Supplementary Note: Single-residue changes in a nanobody modelled against the transcriptional regulator TfdS

The target is TfdS, an HTH-type transcriptional regulator from Clostridium; the chain modelled here may be only one domain of it. Proteins of this type use a helix-turn-helix fold to bind DNA. The binder is a nanobody of 113 residues. Every structure and every outcome below is computed, not measured, so the effects are plausible expectations that no experiment has yet confirmed.

Target sequence: MQIDKIIYFISVADNLNFTKVAQECHLAQPVISQQINSLGAEVGFQLFIRTSKSVVLTEAGKVFYEEVKNVVEGYKNAVRKAESVAFGFKGLITIGICGALKKFFCHKF

Starting nanobody sequence: EVQLVESGGGVVQPGGSLRLSCVASRIDISGAWIAWYRQTPGNQRDWLATIFADGTTSYADSVKGRFTVSRDNAKNTVYLQMNSLRPEDTALYYCRDLNSGYWGQGTLVTVSS

Predicted starting complex, target first:
């Protein structure tokens, strides 16, 4: 399971709009849709209900959304801690100044 | 209630091929997510492949390039084509409807020389 699929899932859950997330990530909407479908297949349940007029989380999707936000935050914290060991105090200052939550959702780094 | 019946399992030599079938009833597979899993004794069921309602597919890395999932909507049947089989592919194979959560009974595949 790739962390990128989870990040896409959280972004769509926040926006309830696949097209908006695709635009923000500079990807075609079918790519985002396929990544989220692939995640649902891997975890064994559907994450969204889509109609021509709406996008909503399934009940399992709501639970997964709340729990997986903690996983992503833990990942970000792990990167911060490892970079502080690798680069010391100067590395921490650089990361803090240059970090962007939006880039984290739409880029691998 | 959803019913799924797997078939096509058997004994095959390494490098061989098998095609498994999953016949569904009381659902229309053209609107469903149908997945294949396998299980070895003492382990959880491992996800292998899914065919989505729109006909697109997703595969686990362990089987990508060797296994292909497909469907025949007229027969309400999902297939798993398994090529280049290895002894580690020996398992009980299940199909599952990911909307309802129902499982088939499983079909046994044995790969041995």
């Amino acid at each position: 399971m790739q962390i990128d699929k989870i990040i896409y899932f959280i972004s769509v859950a926040d926006n309830l709009n696949f097209t908006k997330v695709a635009q923000e990530c500079h990807l075609a909407q079918p790519v985002i849709s396929q990544q989220i479908n692939s995640l649902g297949a891997e975890v064994g349940f559907q994450l969204f209900i889509r109609t021509s007029k709406s996008v909503v989380l399934t009940e399992a999707g709501k639970v997964f959304y709340e729990e997986v936000k903690n996983v992503v935050e833990g990942y970000k914290n792990a990167v911060r801690k490892a970079e502080s060991v690798a680069f010391g105090f100067k590395g921490l200052i650089t990361i803090g100044i240059c970090g962007a939550l939006k880039k984290f959702f739409c880029h691998k780094f | 209630e959803v019913q799924l019946v797997e078939s096509g399992g058997g004994v095959v030599q390494p490098g061989g091929s098998l095609r498994l079938s999953c016949v569904a009833s009381r659902i229309d597979i053209s609107g469903a997510w149908i997945a294949w899993y396998r299980q070895t004794p003492g382990n959880q069921r491992d996800w292998l492949a899914t065919i989505f309602a729109d006909g697109t597919t997703s595969y686990a890395d362990s089987v990508k390039g060797r296994f292909t999932v497909s469907r025949d909507n007229a027969k309400n049947t999902v297939y798993l084509q398994m090529n280049s089989l290895r002894p580690e592919d020996t398992a009980l194979y299940y199909c599952r409807d990911l909307n309802s959560g129902y499982w088939g009974q499983g079909t046994l595949v044995t790969v041995s020389s």

Residues are numbered sequentially along each chain, not by an antibody scheme. The site on the target combines a helical face (I36, N37, G40, A41), a loop (G44, F45, Q46, L47), a short strand (I49, R50, T51) and the loop residue T58. It is mostly apolar or backbone-rich, with N37 and Q46 as its polar features. In the starting model, the binder's W33 (CDR1) lies against the target's N37, G40 and Q46, while F52 (CDR2) covers N37 and A41. The binder's framework residue W47 contacts A41 and E42, its S58 hydrogen-bonds to S38, its R96 side chain hydrogen-bonds to the backbone of G44, and its L98 (CDR3) also rests on G44. Each candidate carries one change to the incumbent, the best design so far.

1. The first candidate makes the change F52E in CDR2. In the incumbent, here the starting design, F52 lays its aromatic ring against the target's N37 and A41. Predicted affinity is lower, and the incumbent stays. The model finds no reliable placement for E52, so no new contacts can be read. A likely reason is that a charged side chain is a poor substitute for an apolar ring beside A41.

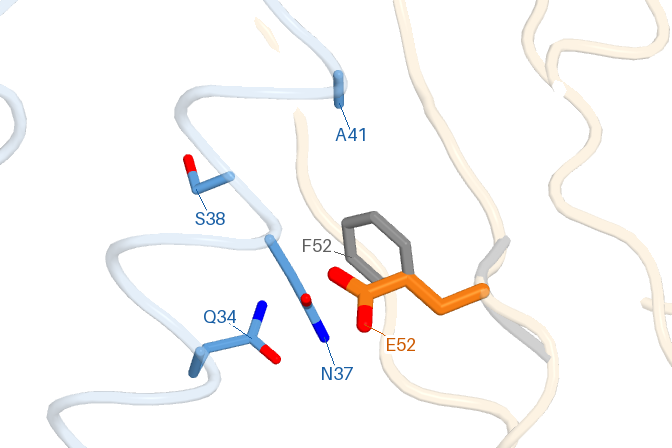
F52E laid onto the earlier design's pose, with the old side chain in gray, the new one in orange and the target's Q34, N37, S38 and A41 in blue. Here and below, any dashes link polar atoms that lie close in one sampled model; the text goes by what most predictions agree on, which may be fewer bonds.

2. Next comes G31Y in CDR1. G31 has no side chain beyond hydrogen and makes no steady contact with the target. The predicted effect is strongly positive, and G31Y joins the incumbent. Y31 now rests against the target's T51, and its backbone hydrogen-bonds to Q46. The whole pose shifts: the binder's W33 leaves N37 but gains I36, F45 and a backbone hydrogen bond to Q46, while W47 gives up A41 and E42. The large aromatic side chain probably adds contact area that glycine cannot, though the shift makes its own share hard to separate.

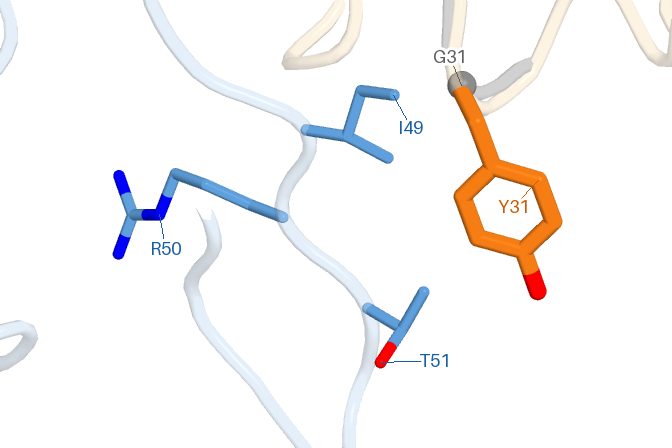
G31Y, with the old binder laid onto the new pose and the target's I49, R50 and T51 drawn.

3. The change W33N also falls in CDR1. In the incumbent, W33 is a hub: it contacts the target's I36, G40, F45, Q46 and L47, and its backbone hydrogen-bonds to Q46. Predicted affinity is much lower with asparagine, so the incumbent is kept. N33 has no dependable position in the model. Asparagine is small and polar, and it presumably cannot replace the broad apolar surface of tryptophan.

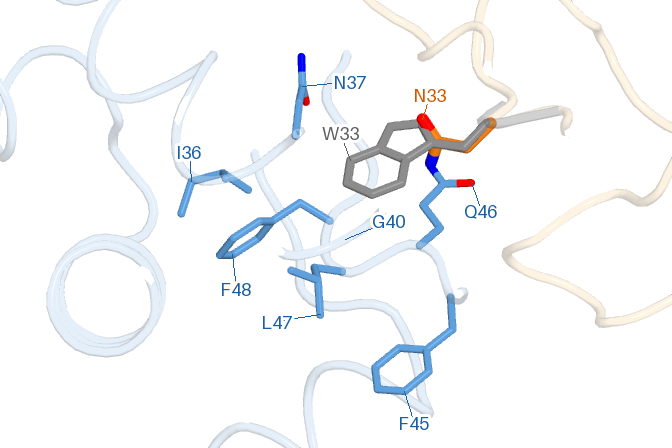
W33N laid onto the earlier design's pose, with the target's I36, N37, G40, F45, Q46, L47 and F48 drawn.

4. In CDR3, the candidate carries L98M. L98 sits against the target's G44, F45 and Q46 and shares a backbone-to-backbone hydrogen bond with Q46. The predicted effect is neutral, and the incumbent stands. M98 keeps G44, F45 and the backbone hydrogen bond but loses its side-chain contact with Q46; the binder's W33 trades I36 and L47 for N37. Leucine and methionine are both apolar and similar in size, which may explain the tolerance.

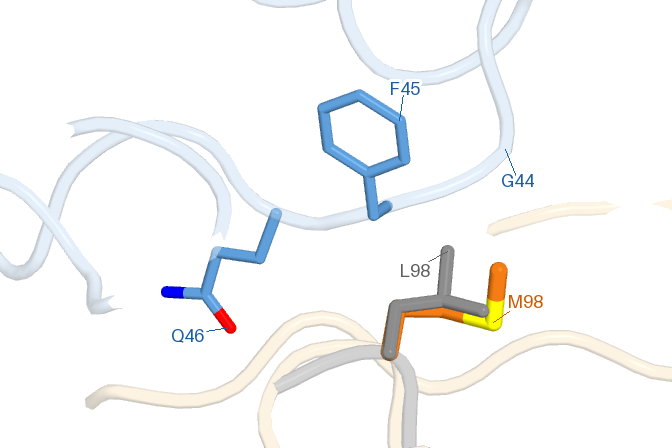
L98M, with the target's G44, F45 and Q46 drawn.

5. Position 31 is changed again, this time by Y31E. The tyrosine touches the target's T51, and its backbone hydrogen-bonds to Q46. The change is predicted to be strongly negative, and Y31 remains in the incumbent. E31 has no steady contact with the target, and the pose shifts once more. W33 returns to N37 and loses I36, F45 and its backbone hydrogen bond, while W47 regains A41 and E42, contacts also seen in the starting design. Glutamate is charged and lacks the aromatic ring, so it likely cannot do the tyrosine's work here.

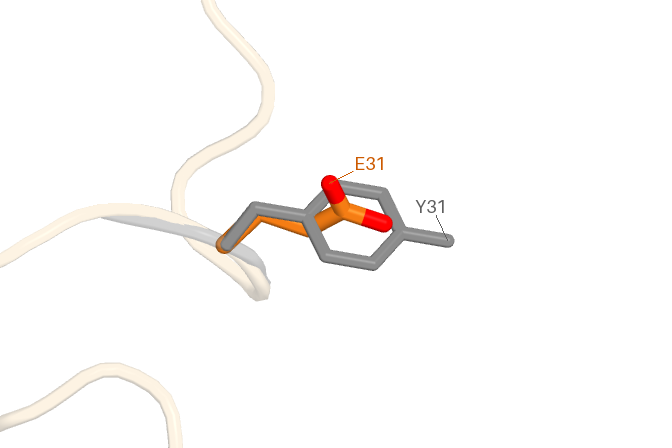
Y31E, with the old binder laid onto the new pose; no target residue is close enough to be drawn.

6. A neighboring CDR1 change is A32E. A32 makes only slight contact with the target's Q46. Predicted affinity is essentially unchanged, and the incumbent is retained. E32 has the same marginal contact with Q46, and W33 loses I36. The longer, charged side chain seems to find no useful new partner.

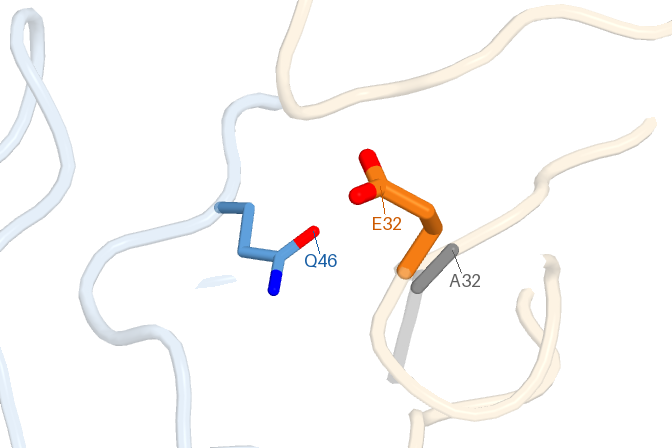
A32E, with the target's Q46 drawn.

7. The candidate T57A alters CDR2 at a residue with no steady contact with the target. Predicted affinity is higher, and T57A enters the incumbent. A57 makes no steady contact either, and no other contact is seen to change. The interface therefore does not explain the gain.

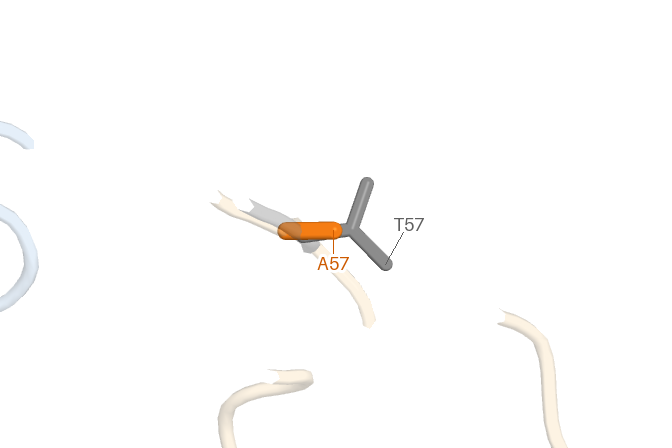
T57A; no target residue is close enough to be drawn.

8. N99H is a CDR3 change. N99 rests against the target's Q46. The predicted effect is strongly negative, and N99 stays. Surprisingly, H99 reaches more of the target, touching I49 and T58 as well as Q46, while W33 loses I36. That loss is an unlikely cause, since A32E shows it too without a predicted penalty. The contacts leave this result unexplained, and they show that more contact need not mean a better predicted binder.

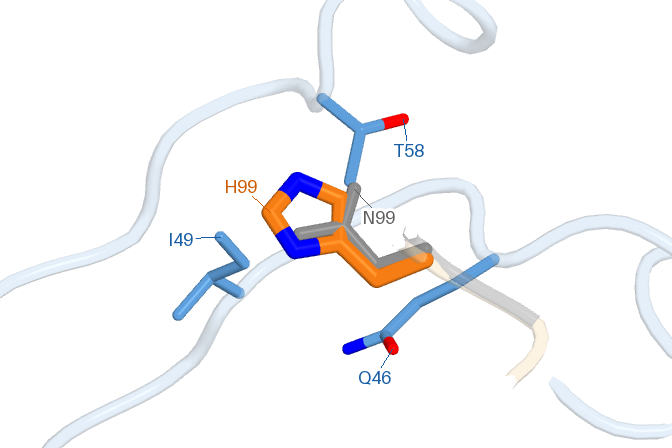
N99H, with the target's Q46, I49 and T58 drawn.

9. In CDR2, T50I replaces a small polar residue that only grazes the target's A41. Predicted affinity is much lower, leaving the incumbent in place. The model cannot settle I50 in a trustworthy position. The bulkier, wholly apolar side chain may fit poorly here.

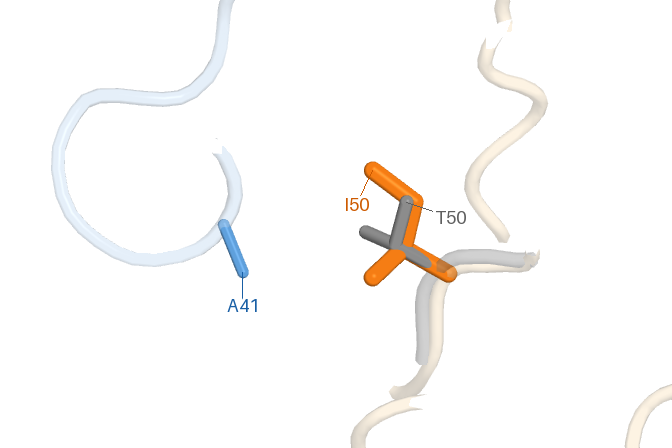
T50I laid onto the earlier design's pose, with the target's A41 drawn.

10. F52L returns to the CDR2 phenylalanine, which still covers the target's N37 and A41. This change is predicted to be strongly negative, and F52 is kept. L52 has no reliable placement. Since leucine is also apolar, greasiness alone appears insufficient; the size or aromatic character of phenylalanine probably matters.

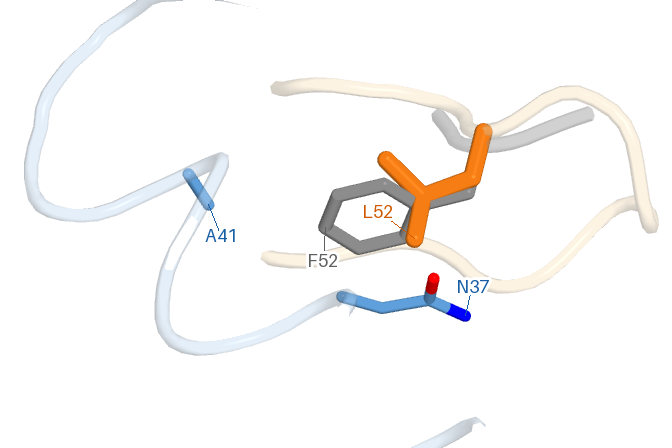
F52L, with the target's N37 and A41 drawn.

11. The CDR1 change I34M affects a residue with no steady contact with the target. Predicted affinity barely moves, and the incumbent holds. M34 also stays out of steady contact, although the binder's F52 loses its contact with A41. Exchanging one apolar side chain for another of similar size is a mild change, consistent with the neutral result.

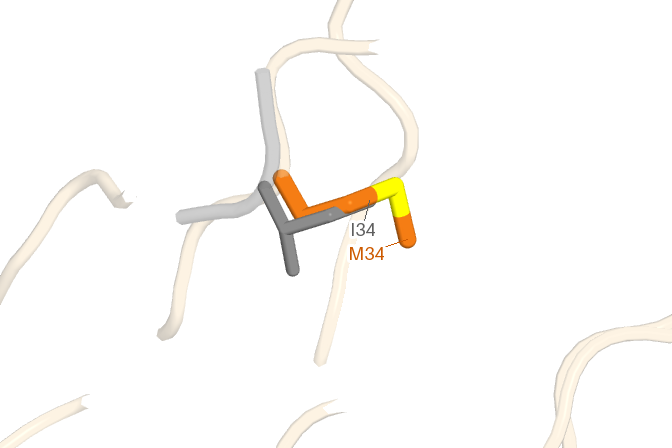
I34M; no target residue is close enough to be drawn.

12. With F52H, a different ring replaces the phenylalanine that lies on the target's N37 and A41. Predicted affinity drops sharply, so F52 stays again. H52 cannot be placed with confidence. Histidine is aromatic but smaller and more polar, which suggests that a ring alone is not enough beside this helix.

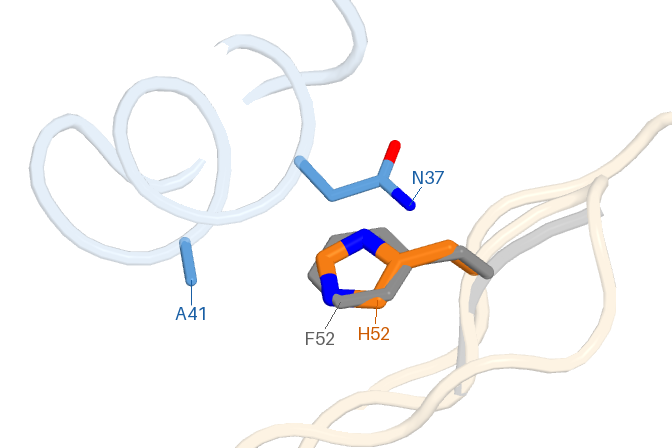
F52H laid onto the earlier design's pose, with the target's N37 and A41 drawn.

13. R96K exchanges one basic CDR3 residue for another. In the incumbent, R96 makes only a marginal contact with the target's G44. The predicted effect is negligible, and arginine is retained. K96 touches G44 just as lightly. Both side chains are long and positively charged, so the similar result is unsurprising.

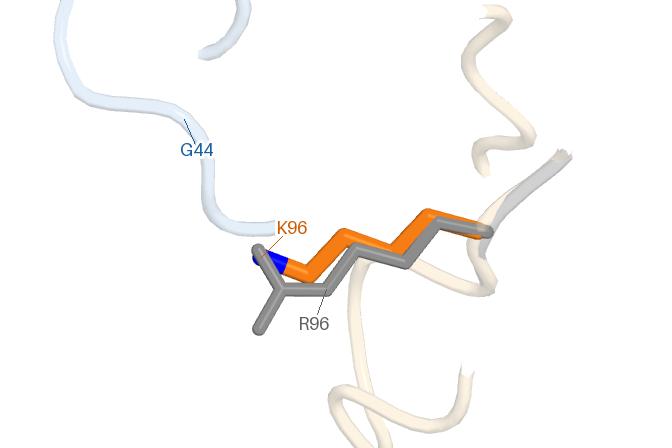
R96K, with the target's G44 drawn.

14. L98Y revisits the CDR3 leucine, which contacts the target's G44, F45 and Q46 and shares a backbone hydrogen bond with Q46. The predicted effect is strongly negative, and L98 remains. No reliable pose emerges for Y98. Methionine is tolerated at this position, so the larger aromatic side chain, with its polar hydroxyl, is probably what fits badly.

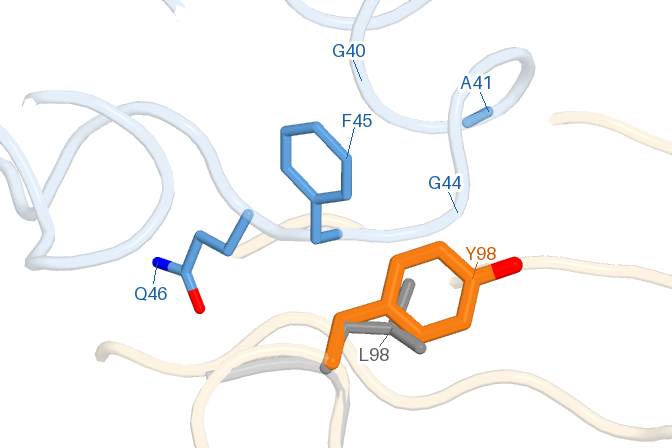
L98Y, with the target's G40, A41, G44, F45 and Q46 drawn.

15. T50F puts an aromatic ring where T50 only brushes the target's A41. Predicted affinity is much lower, and threonine stays in the incumbent. F50 does gain a firmer contact with A41, and W33 gains N37, but W33 loses L47 and L98 loses G44. As with isoleucine, extra bulk at position 50 seems to cost more than it brings.

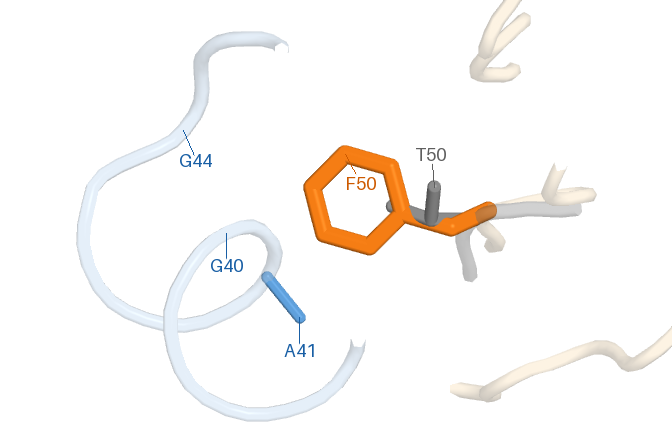
T50F, with the target's G40, A41 and G44 drawn.

16. A32L places a larger apolar side chain at the CDR1 position where A32 lightly meets the target's Q46. Predicted affinity is higher, and A32L becomes part of the incumbent. L32 lightly touches both Q46 and I49. Elsewhere, W33 gains N37 but loses I36 and L47, and the binder's T56 loses a hydrogen bond to N37. Leucine's apolar surface near I49 may account for some of the gain; glutamate at this position brings none.

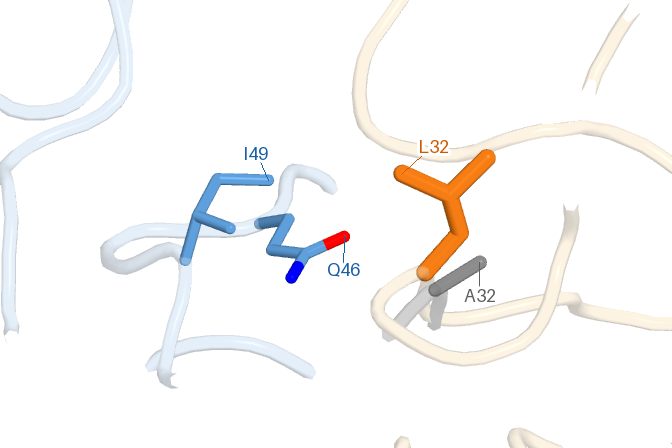
A32L, with the target's Q46 and I49 drawn.

The overall best design is therefore the starting nanobody with G31Y, T57A and A32L. Its predicted affinity is much higher than that of the start.

Final nanobody sequence: EVQLVESGGGVVQPGGSLRLSCVASRIDISYLWIAWYRQTPGNQRDWLATIFADGTASYADSVKGRFTVSRDNAKNTVYLQMNSLRPEDTALYYCRDLNSGYWGQGTLVTVSS

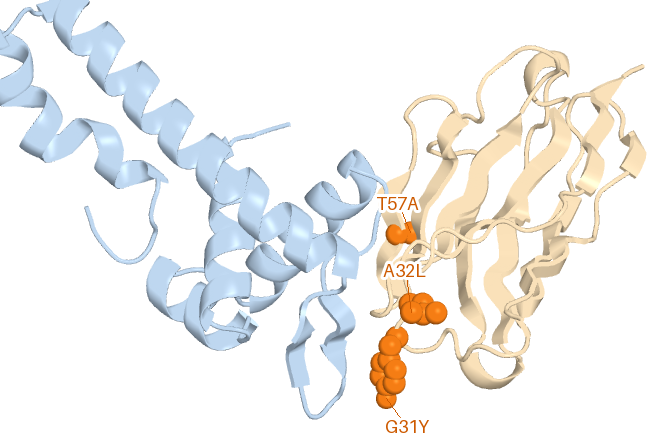
The whole final complex, with the target in pale blue, the binder in pale orange and the side chains that differ from the start shown as orange spheres.

What this target wants, as far as the predictions go, is an apolar and aromatic surface laid over its helix and neighboring loop. In the final model, the binder's W33 covers N37, G40 and Q46, and its backbone hydrogen-bonds to Q46. The predictions favor keeping this large aromatic residue, though asparagine is the only replacement tried. Position 52 favors phenylalanine against N37 and A41; acidic, smaller aliphatic and polar-ring substitutes all fare worse. Position 31 favors tyrosine, which reaches T51, over glycine or glutamate.

In CDR3, position 98 suits a flexible apolar side chain, leucine or methionine, but not tyrosine. Its backbone hydrogen bond to Q46 is worth preserving. The final model also has D54 hydrogen-bonding to N37, though no change tests it. At position 32, leucine is favored over alanine, while glutamate adds nothing.

The predictions advise against bulk at position 50, where threonine outranks isoleucine and phenylalanine, and against histidine in place of N99, for reasons the contacts do not reveal. Alanine at position 57 is favored without a visible cause. Conservative changes at positions 34 and 96 make little difference. New contacts alone are a poor guide: N99H and T50F both gain some, yet both are predicted to bind much less well.